# A two-helix minibinder against a mycobacterial DUF2867 protein

Target, a DUF2867 domain-containing protein from Mycobacteriaceae: MTTDVRQIDVPATVLALSTLPRIDYSDAFVFDHRGDETPEDLMRGILEGAPPAVRAQLFSGWSAIGLKVTGGSEGSVLGWEVRRSTPEHVLLGADSRIGMPGELLLKKDDGALTFSTLVAQRNLLARAVWAVTEPLHVRVVRDLLAQAAQRLRA

Starting binder, 63 residues: MMTEEEKKKFDENMEKLEKLAKEMAEAYDRGNEEFIKFMDENQDEIDKLLDEALELAEKEEEE

The two are predicted to dock like this:
Amino acid sequence: MTTDVRQIDVPATVLALSTLPRIDYSDAFVFDHRGDETPEDLMRGILEGAPPAVRAQLFSGWSAIGLKVTGGSEGSVLGWEVRRSTPEHVLLGADSRIGMPGELLLKKDDGALTFSTLVAQRNLLARAVWAVTEPLHVRVVRDLLAQAAQRLRA
Amino acid sequence: MMTEEEKKKFDENMEKLEKLAKEMAEAYDRGNEEFIKFMDENQDEIDKLLDEALELAEKEEEE
């Protein structure tokens, strides 16, 4: 038994929460979690709660593909702007210098968390760049969530 | 709109970016320190390739 993190078909309710002008790529991962933490607190625990080396790796990778992640401050989580924060979900966003803006969504569902990545691809370069980086993205997300789920159990 | 020469240049840049993406994934498998080192060594080249390809891609979108 490796991890409880599962990739699922992206729910319509997740897509409906996006603020992107178009959604050209989306994914969704689910893992079990019970507790009273807000989605924003949970997202902060997933991203900012990661070890320093993992956080540096995430920043480096996001910057490499042109995402404009700003450093930590009020109103952001590991450089991503908090665009919406409710008792049911948190939506993070980042603009792109190459036309590939993205969103990270964490949604609380009955006894589980759904983590989704949503990406717009506004030009030929954005489409090509995402095509070559998507396999690594999926691996990174699975590893990140598996590590986060383990921390939440401890 | 890109000319044939510009399309060839865009494709050449994407081939280089694809090779770098594969190397980045291999560095990820070797660990956090190796990934950071890969990025430190290659970020300038990645930026240059992206900038050149973006300029060409924007010509395609001007139509």
């Amino acid at each position: 038994m490796t991890t409880d993190v599962r990739q699922i078909d992206v729910p319509a309710t997740v897509l409906a929460l996006s603020t992107l002008p178009r959604i050209d790529y989306s994914d969704a991962f689910v893992f079990d979690h019970r507790g009273d933490e807000t989605p924003e607190d949970l997202m902060r625990g997933i991203l900012e709660g990661a070890p320093p080396a993992v956080r540096a790796q995430l920043f480096s990778g996001w910057s490499a593909i042109g995402l404009k992640v700003t450093g930590g401050s009020e109103g952001s989580v590991l450089g991503w702007e908090v665009r919406r924060s409710t008792p049911e979900h948190v939506l993070l966003g980042a603009d792109s210098r190459i036309g590939m803006p993205g969103e990270l969504l964490l949604k609380k569902d009955d006894g589980a968390l759904t983590f989704s990545t949503l990406v717009a691809q506004r030009n030929l370069l954005a489409r090509a760049v995402w095509a070559v980086t998507e396999p690594l993205h999926v691996r990174v997300v699975r590893d990140l969530l598996a590590q986060a789920a383990q921390r939440l159990r401890a | 709109m890109m000319t044939e020469e510009e399309k060839k240049k865009f494709d050449e840049n994407m081939e280089k970016l694809e090779k770098l993406a594969k190397e980045m994934a291999e560095a990820y498998d070797r660990g956090n320190e190796e990934f950071i080192k890969f990025m430190d060594e290659n970020q300038d080249e990645i930026d240059k390739l992206l900038d050149e390809a973006l300029e060409l891609a924007e010509k395609e979108e001007e139509e």

The site on the target is largely helical. One stretch runs from A53 to I65, and another from L124 through V132 and L136 to R139, V140 and D143. Loops contribute residues including R97, I98 and N123. The binder lays two helices across this surface, mixing nonpolar packing with hydrogen bonds and salt bridges.

Every structure and outcome here is a prediction, and none rests on a binding measurement. Each trial changes the best design so far and is compared with it.

## 1. F10->I

In the binder's first helix, F10 rests against the target's L124 and L125. With isoleucine there, the design is predicted to bind far worse.

I10 keeps no steady contact, and binder A25 and L50 lose their packing on target L136 and L125, respectively. The shorter side chain probably cannot span the gap that the ring fills.

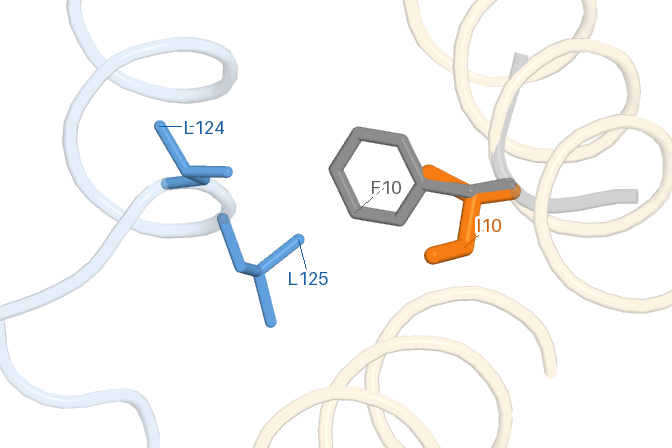
F10->I beside target L124 and L125, with the old side chain gray, the new one orange and target residues blue. The close-ups each come from a single predicted structure, whose polar contacts are dashed; a bond that most other predictions lack is treated as absent in the text.

## 2. E18->A

Binder E18, also in the first helix, leans on target V132. The alanine variant performs about the same in silico and is not kept.

A18 only grazes V132, which suggests that the glutamate's packing contributes little.

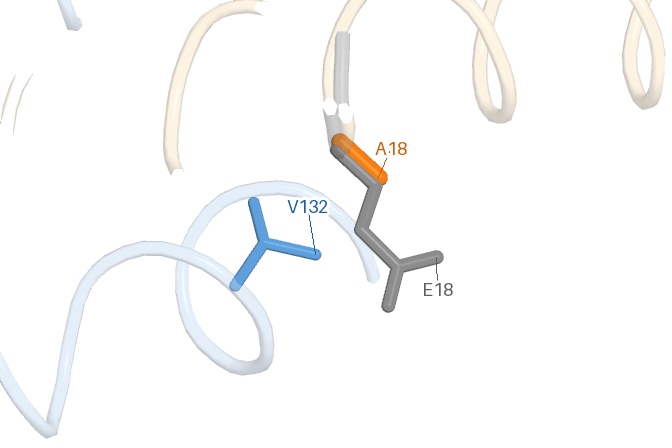
E18->A beside target V132.

## 3. N32->Y and L50->R

In the binder's second helix, N32 touches target A53 and hydrogen-bonds to Q57, while L50 lies against target I98 and L125. The pair of changes underperforms badly in silico.

Y32 packs against target A53, V54 and Q57 and hydrogen-bonds to Q147. R50 keeps I98 and bonds to the target's A64 backbone, but brings a positive charge close to target R97. Binder A25, F35 and M39 also lose packing. Repulsion is a plausible cause, though neither change is tested alone.

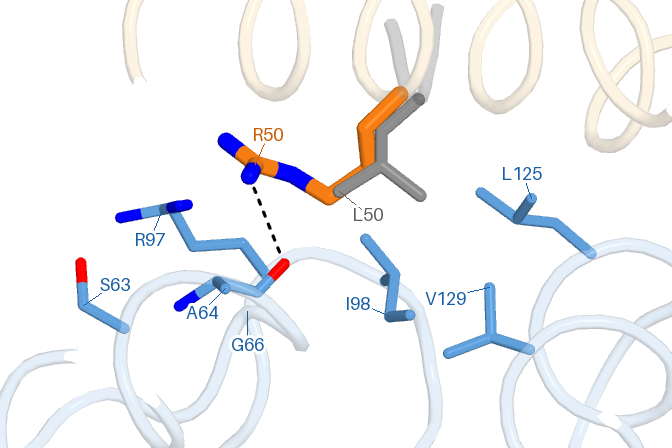
L50->R among target A64, R97, I98 and L125.

## 4. A57->F

Near the end of the second helix, binder A57 brushes target N123, L124 and L125. Phenylalanine is predicted to make binding much worse.

The ring does settle on both leucines, but binder L50 loses target L125 and binder A25 loses L136. Added bulk here may shift how the whole binder sits.

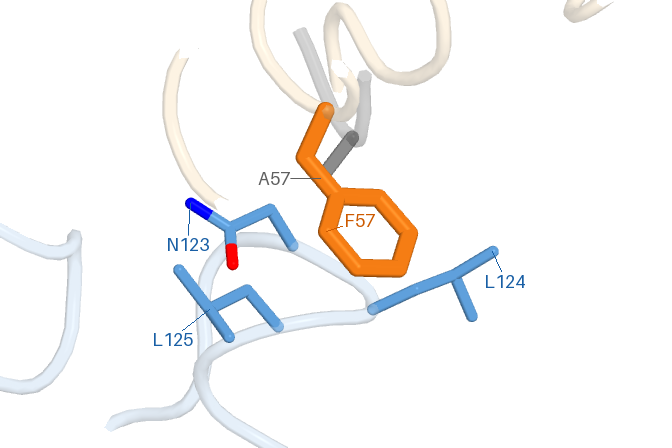
A57->F beside target N123, L124 and L125.

## 5. D29->G

At the end of the first helix, binder D29 forms a salt bridge with target R139. Predicted binding is essentially unchanged with glycine, and the change is dropped.

G29 hardly reaches R139, but the arginine now bonds to the backbone of binder A25 and packs against Y28. These contacts may offset the lost bridge.

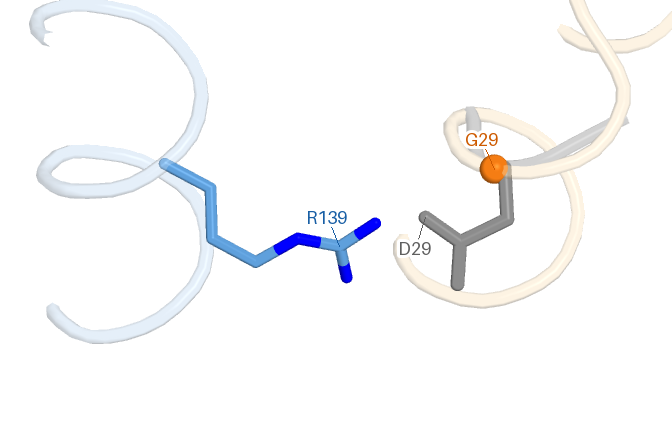
D29->G beside target R139.

## 6. F10->L

Leucine replaces the binder ring that covers target L124 and L125. The design underperforms by a wide margin in silico.

L10 makes no lasting contact, although binder M14 picks up L125. Nonpolar character alone seems insufficient without the ring's reach and broad face.

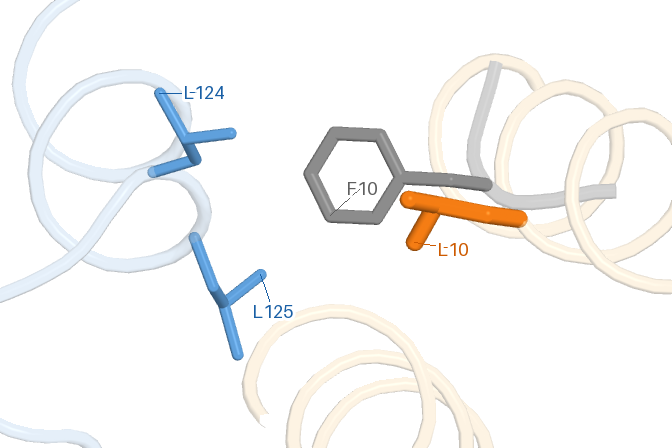
F10->L beside target L124 and L125.

## 7. F10->M and A25->S

Binder F10 again starts on target L124 and L125, while A25, farther along the same helix, touches target L136. This variant is predicted to bind far worse.

M10 holds no steady contact, S25 only skims L136, and binder L50 loses target L125. Given trials 1 and 6, the missing ring is the likely cause, though the serine's share is not isolated.

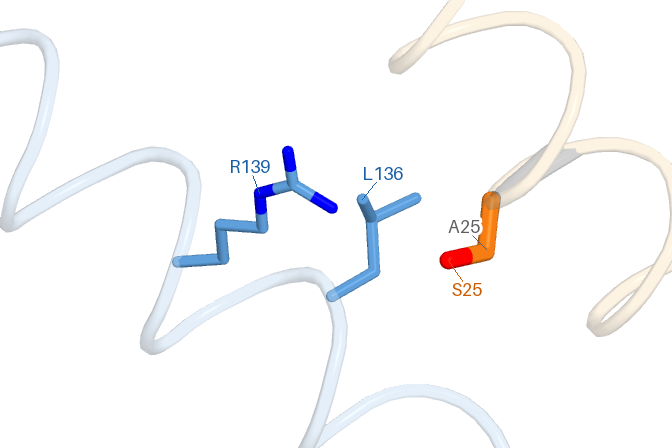
A25->S beside target L136 and R139.

## 8. A53->G

The binder's own A53, in its second helix, presses on target L125. The glycine variant outperforms the starting design in silico and becomes the best design so far.

G53 has only slight contact with L125, and binder A25 loses its packing on target L136. These losses do not explain the gain. Glycine usually destabilizes a helix, but removing the methyl group may ease crowding around L125.

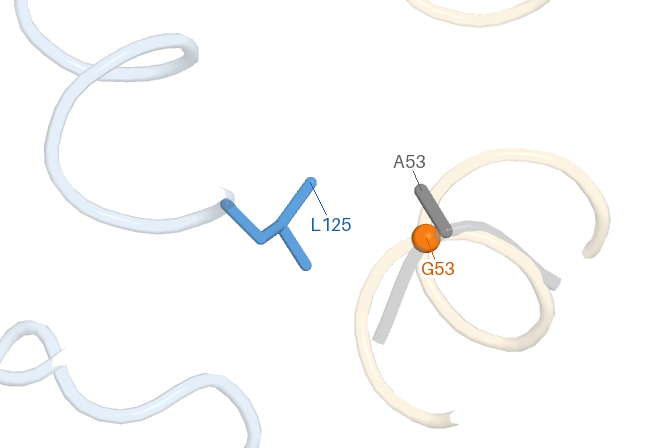
Binder A53->G beside target L125.

## 9. D40->S

Binder D40, in the second helix, has no steady contact with the target. Serine leaves predicted binding about level and is not adopted.

S40 makes no steady contact either, as expected for a position outside the interface.

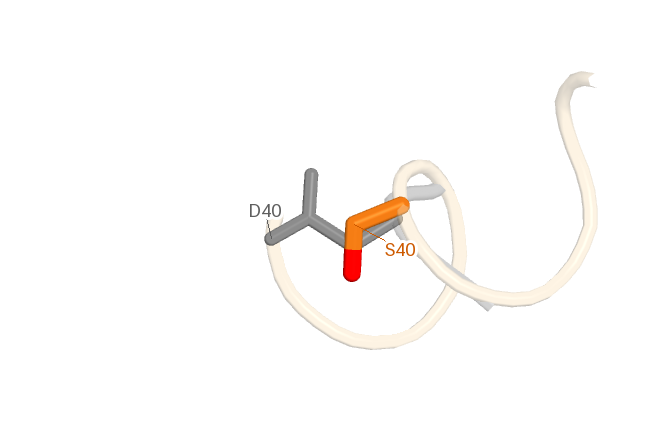
D40->S, with no target residue near enough to draw.

## 10. N32->H

Binder N32 touches target A53 and hydrogen-bonds to Q57. Histidine performs comparably in silico, so asparagine stays.

H32 preserves both interactions and also packs against Q57. Its ring nitrogens can apparently take over the amide's role.

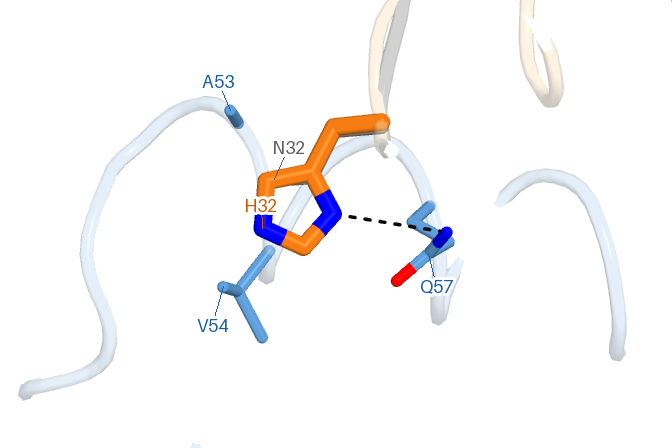
N32->H beside target A53, V54 and Q57.

## 11. A57->Q and E60->I

Binder A57 now sits against target N123, while E60, near the binder's C terminus, has no steady partner. Together, the changes are predicted to bind worse.

Q57 of the binder keeps N123 and bonds to the target's L125 backbone, and I60 grazes target L124. Binder L50 loses L125. The result echoes the possible crowding in trial 4, but either change could be responsible.

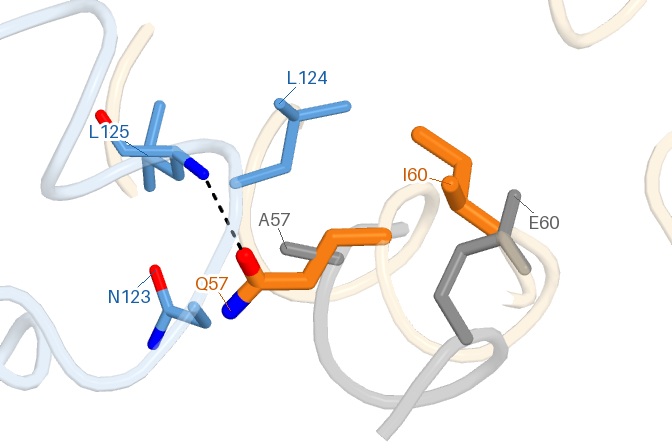
Binder A57->Q and E60->I beside target N123, L124 and L125.

## 12. E18->Q

Glutamine removes the charge from binder E18, which lies on target V132. There is no appreciable difference in silico, and the change is set aside.

Q18 keeps the same packing. Together with trial 2, this suggests that neither charge nor length matters much here.

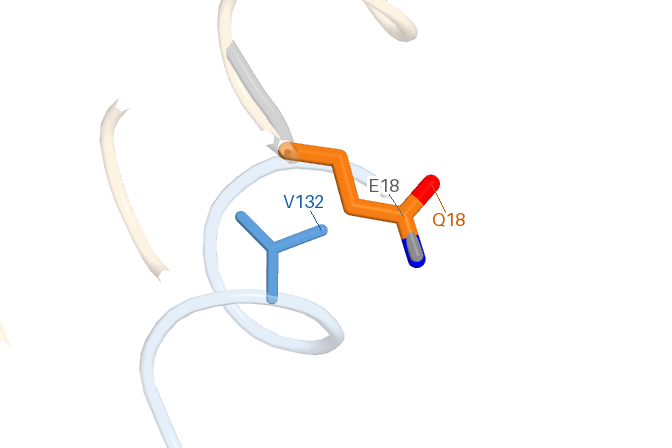
E18->Q beside target V132.

## 13. Y28->W and N32->L

Binder Y28 nestles among target Q57, L136 and V140 and hydrogen-bonds to D143. Binder N32 touches target A53 and bonds to Q57. The variant underperforms in silico.

W28 adds packing on target L58 and a backbone hydrogen bond with Q57, but gives up D143. L32 packs on target A53, A56 and Q57 without a hydrogen bond. Binder A25 regains target L136, while I36 loses A56. The extra packing may not repay the lost polar contacts, though the two changes cannot be separated.

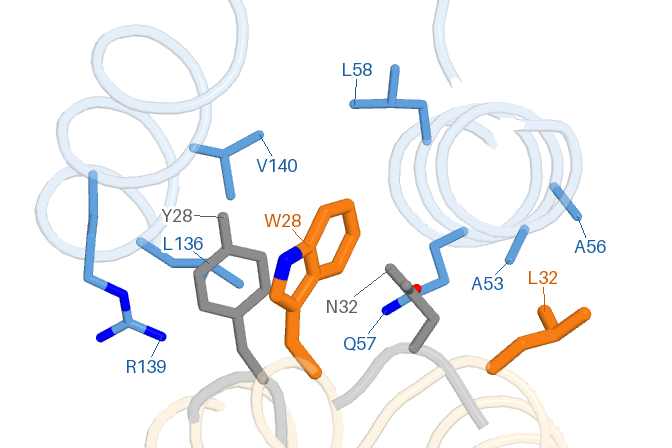
Y28->W and N32->L among target A53, Q57, L58, L136 and V140.

## 14. Y28->W and F35->Y

Binder Y28, with its bond to target D143, is changed along with F35, a second-helix ring lying on target Q57 and G61. Predicted binding is far worse.

W28 again gains L58 and loses D143. Y35 trades packing on G61 for a bond to its backbone, and binder L50 loses target L125. Glycine leaves a shallow surface that may suit a plain ring better than a hydroxyl. Both tryptophan variants fare poorly, but each carries a second change.

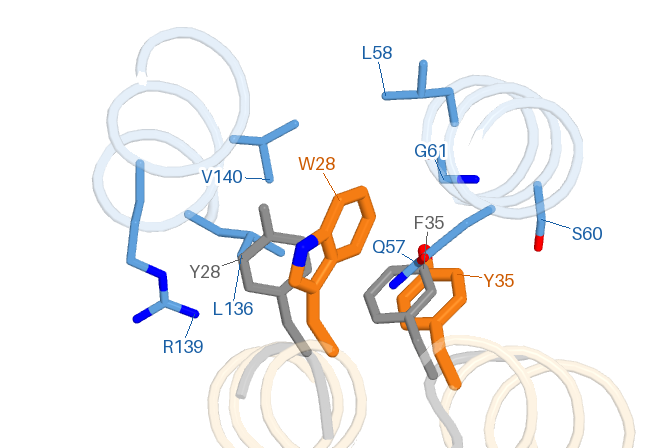
Y28->W and F35->Y among target Q57, L58, G61, L136 and V140.

## 15. N32->I and L54->W

Binder N32 bonds to target Q57, while L54, late in the second helix, spans target I98 and L125. The combination is predicted to bind worse.

I32 packs on target A53, V54 and Q57 but cannot form the side-chain hydrogen bond. W54 retains only I98, and binder F35 and L50 lose target G61 and L125, respectively. The missing bond, an oversized ring or both could account for the decline.

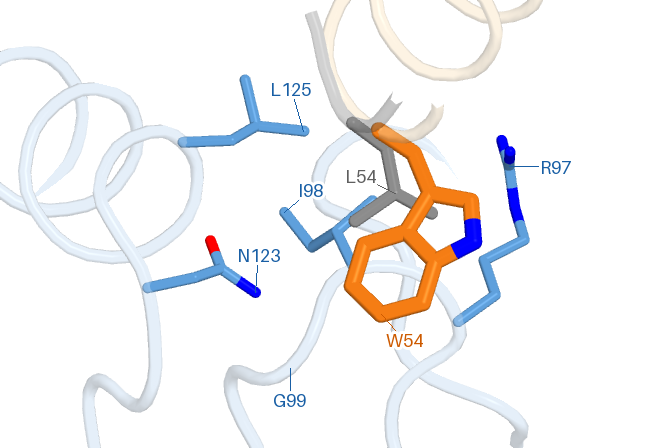
L54->W beside target R97, I98 and L125.

## 16. A25->S and L50->Q

Binder A25 now only skims target L136 and R139, while L50 contacts target I65, I98 and L125. The variant roughly matches the best design so far in silico and is not carried forward.

S25 hydrogen-bonds to R139. Q50 keeps I98 and bonds to target R97 and the A64 backbone, while binder Q43 gains bonds to target S63. Polar contacts may compensate for lost packing. Unlike arginine in trial 3, neutral glutamine can approach R97 without repulsion.

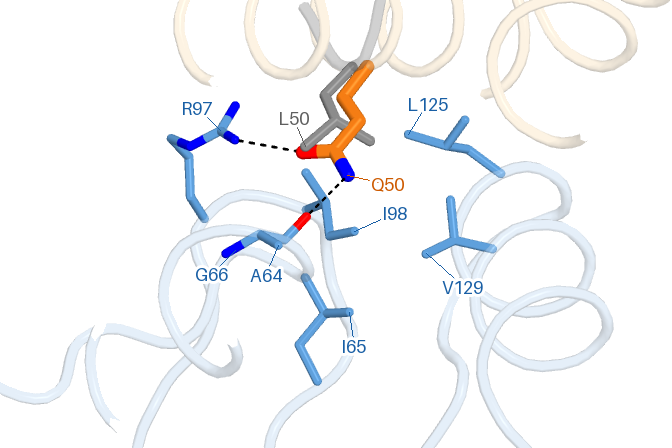
L50->Q among target A64, I65, R97, I98 and L125.

## 17. M24->Q

In the first helix, binder M24 rests on target L136. Glutamine makes little difference to predicted binding, so methionine remains.

Q24 still packs on L136, probably because its length is similar. Binder L50 loses target L125 here too, so that loss alone need not be costly.

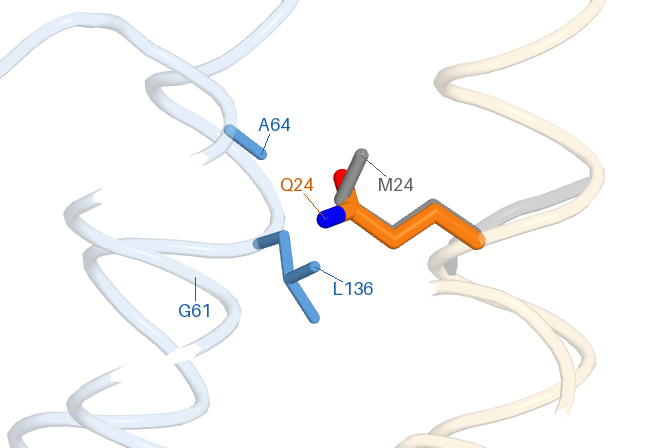
M24->Q beside target G61, A64 and L136.

## 18. L17->F and A57->H

Binder L17, in the first helix, grazes target L125, and binder A57 touches target N123. This pair underperforms in silico.

F17 reaches target V129, V132 and T133, and binder M14 gains V129. However, H57 loses N123 and merely brushes L124, while binder A21 and L50 lose target V132 and L125, respectively. Enlarging position 57 again accompanies a decline, though F17 may contribute.

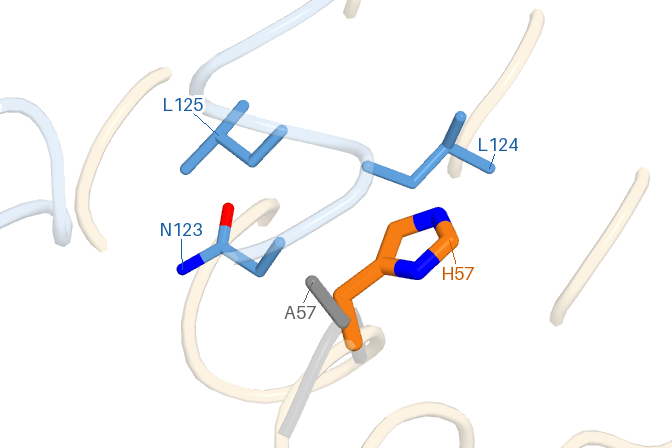
A57->H beside target N123, L124 and L125.

## 19. E18->A and Q43->R

Binder E18 leans on target V132. Q43, midway along the second helix, touches target A64 in the starting design but now has no steady partner. The variant is predicted to bind better, and both changes are kept.

A18 scarcely meets V132. R43 packs along target S63 and A64 and hydrogen-bonds to both the side chain and backbone of S63. Since E18->A alone is neutral in trial 2, the long, hydrogen-bond-donating arginine probably supplies the gain, although it is not tested alone.

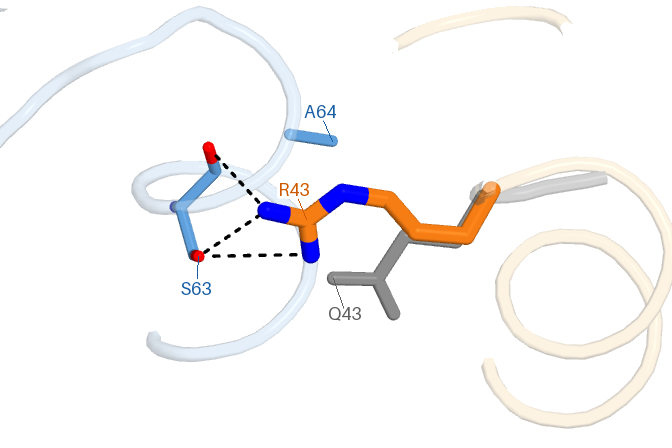
Q43->R beside target S63 and A64.

## The final design

The best design overall carries E18->A, Q43->R and A53->G. It outperforms the starting design in silico, and its interface is predicted with confidence.

Final binder: MMTEEEKKKFDENMEKLAKLAKEMAEAYDRGNEEFIKFMDENRDEIDKLLDEGLELAEKEEEE

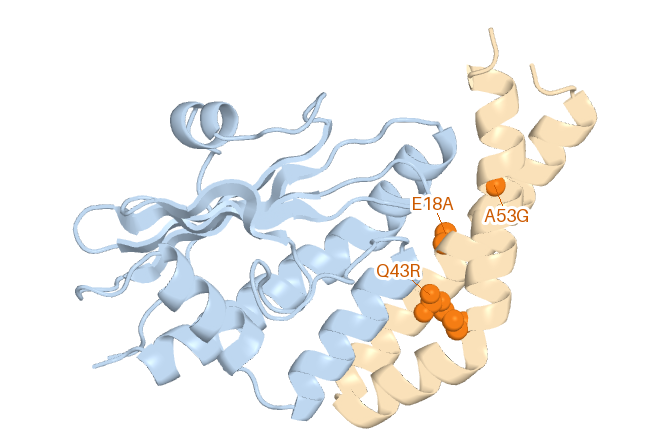
The final complex, with the target pale blue, the binder pale orange and side chains that differ from the start as orange spheres.

## What this target wants from a binder

The predictions most clearly favor phenylalanine at binder position 10, over target L124 and L125, where isoleucine and leucine fall far short. Nearby, they favor small residues: glycine at binder position 53 and alanine at 57. Binder L50 and L54 cover target I98 and L125, and D47 and D51 form salt bridges with R97, although those bridges are not tested.

Across the rest of the site, the favored designs keep binder Y28 against target L136 and V140 with a bond to D143, F35 over target G61, and asparagine or histidine at position 32 to bond with target Q57. Arginine at binder position 43 appears to suit target S63. Binder positions 18, 24, 29 and 40 tolerate the replacements tried.

The predictions argue against losing the ring at position 10 or adding bulk at 57. Less firmly, because the evidence comes from paired changes, they disfavor a positive charge beside target R97, larger rings at binder positions 28, 35 and 54, and a purely nonpolar side chain at 32.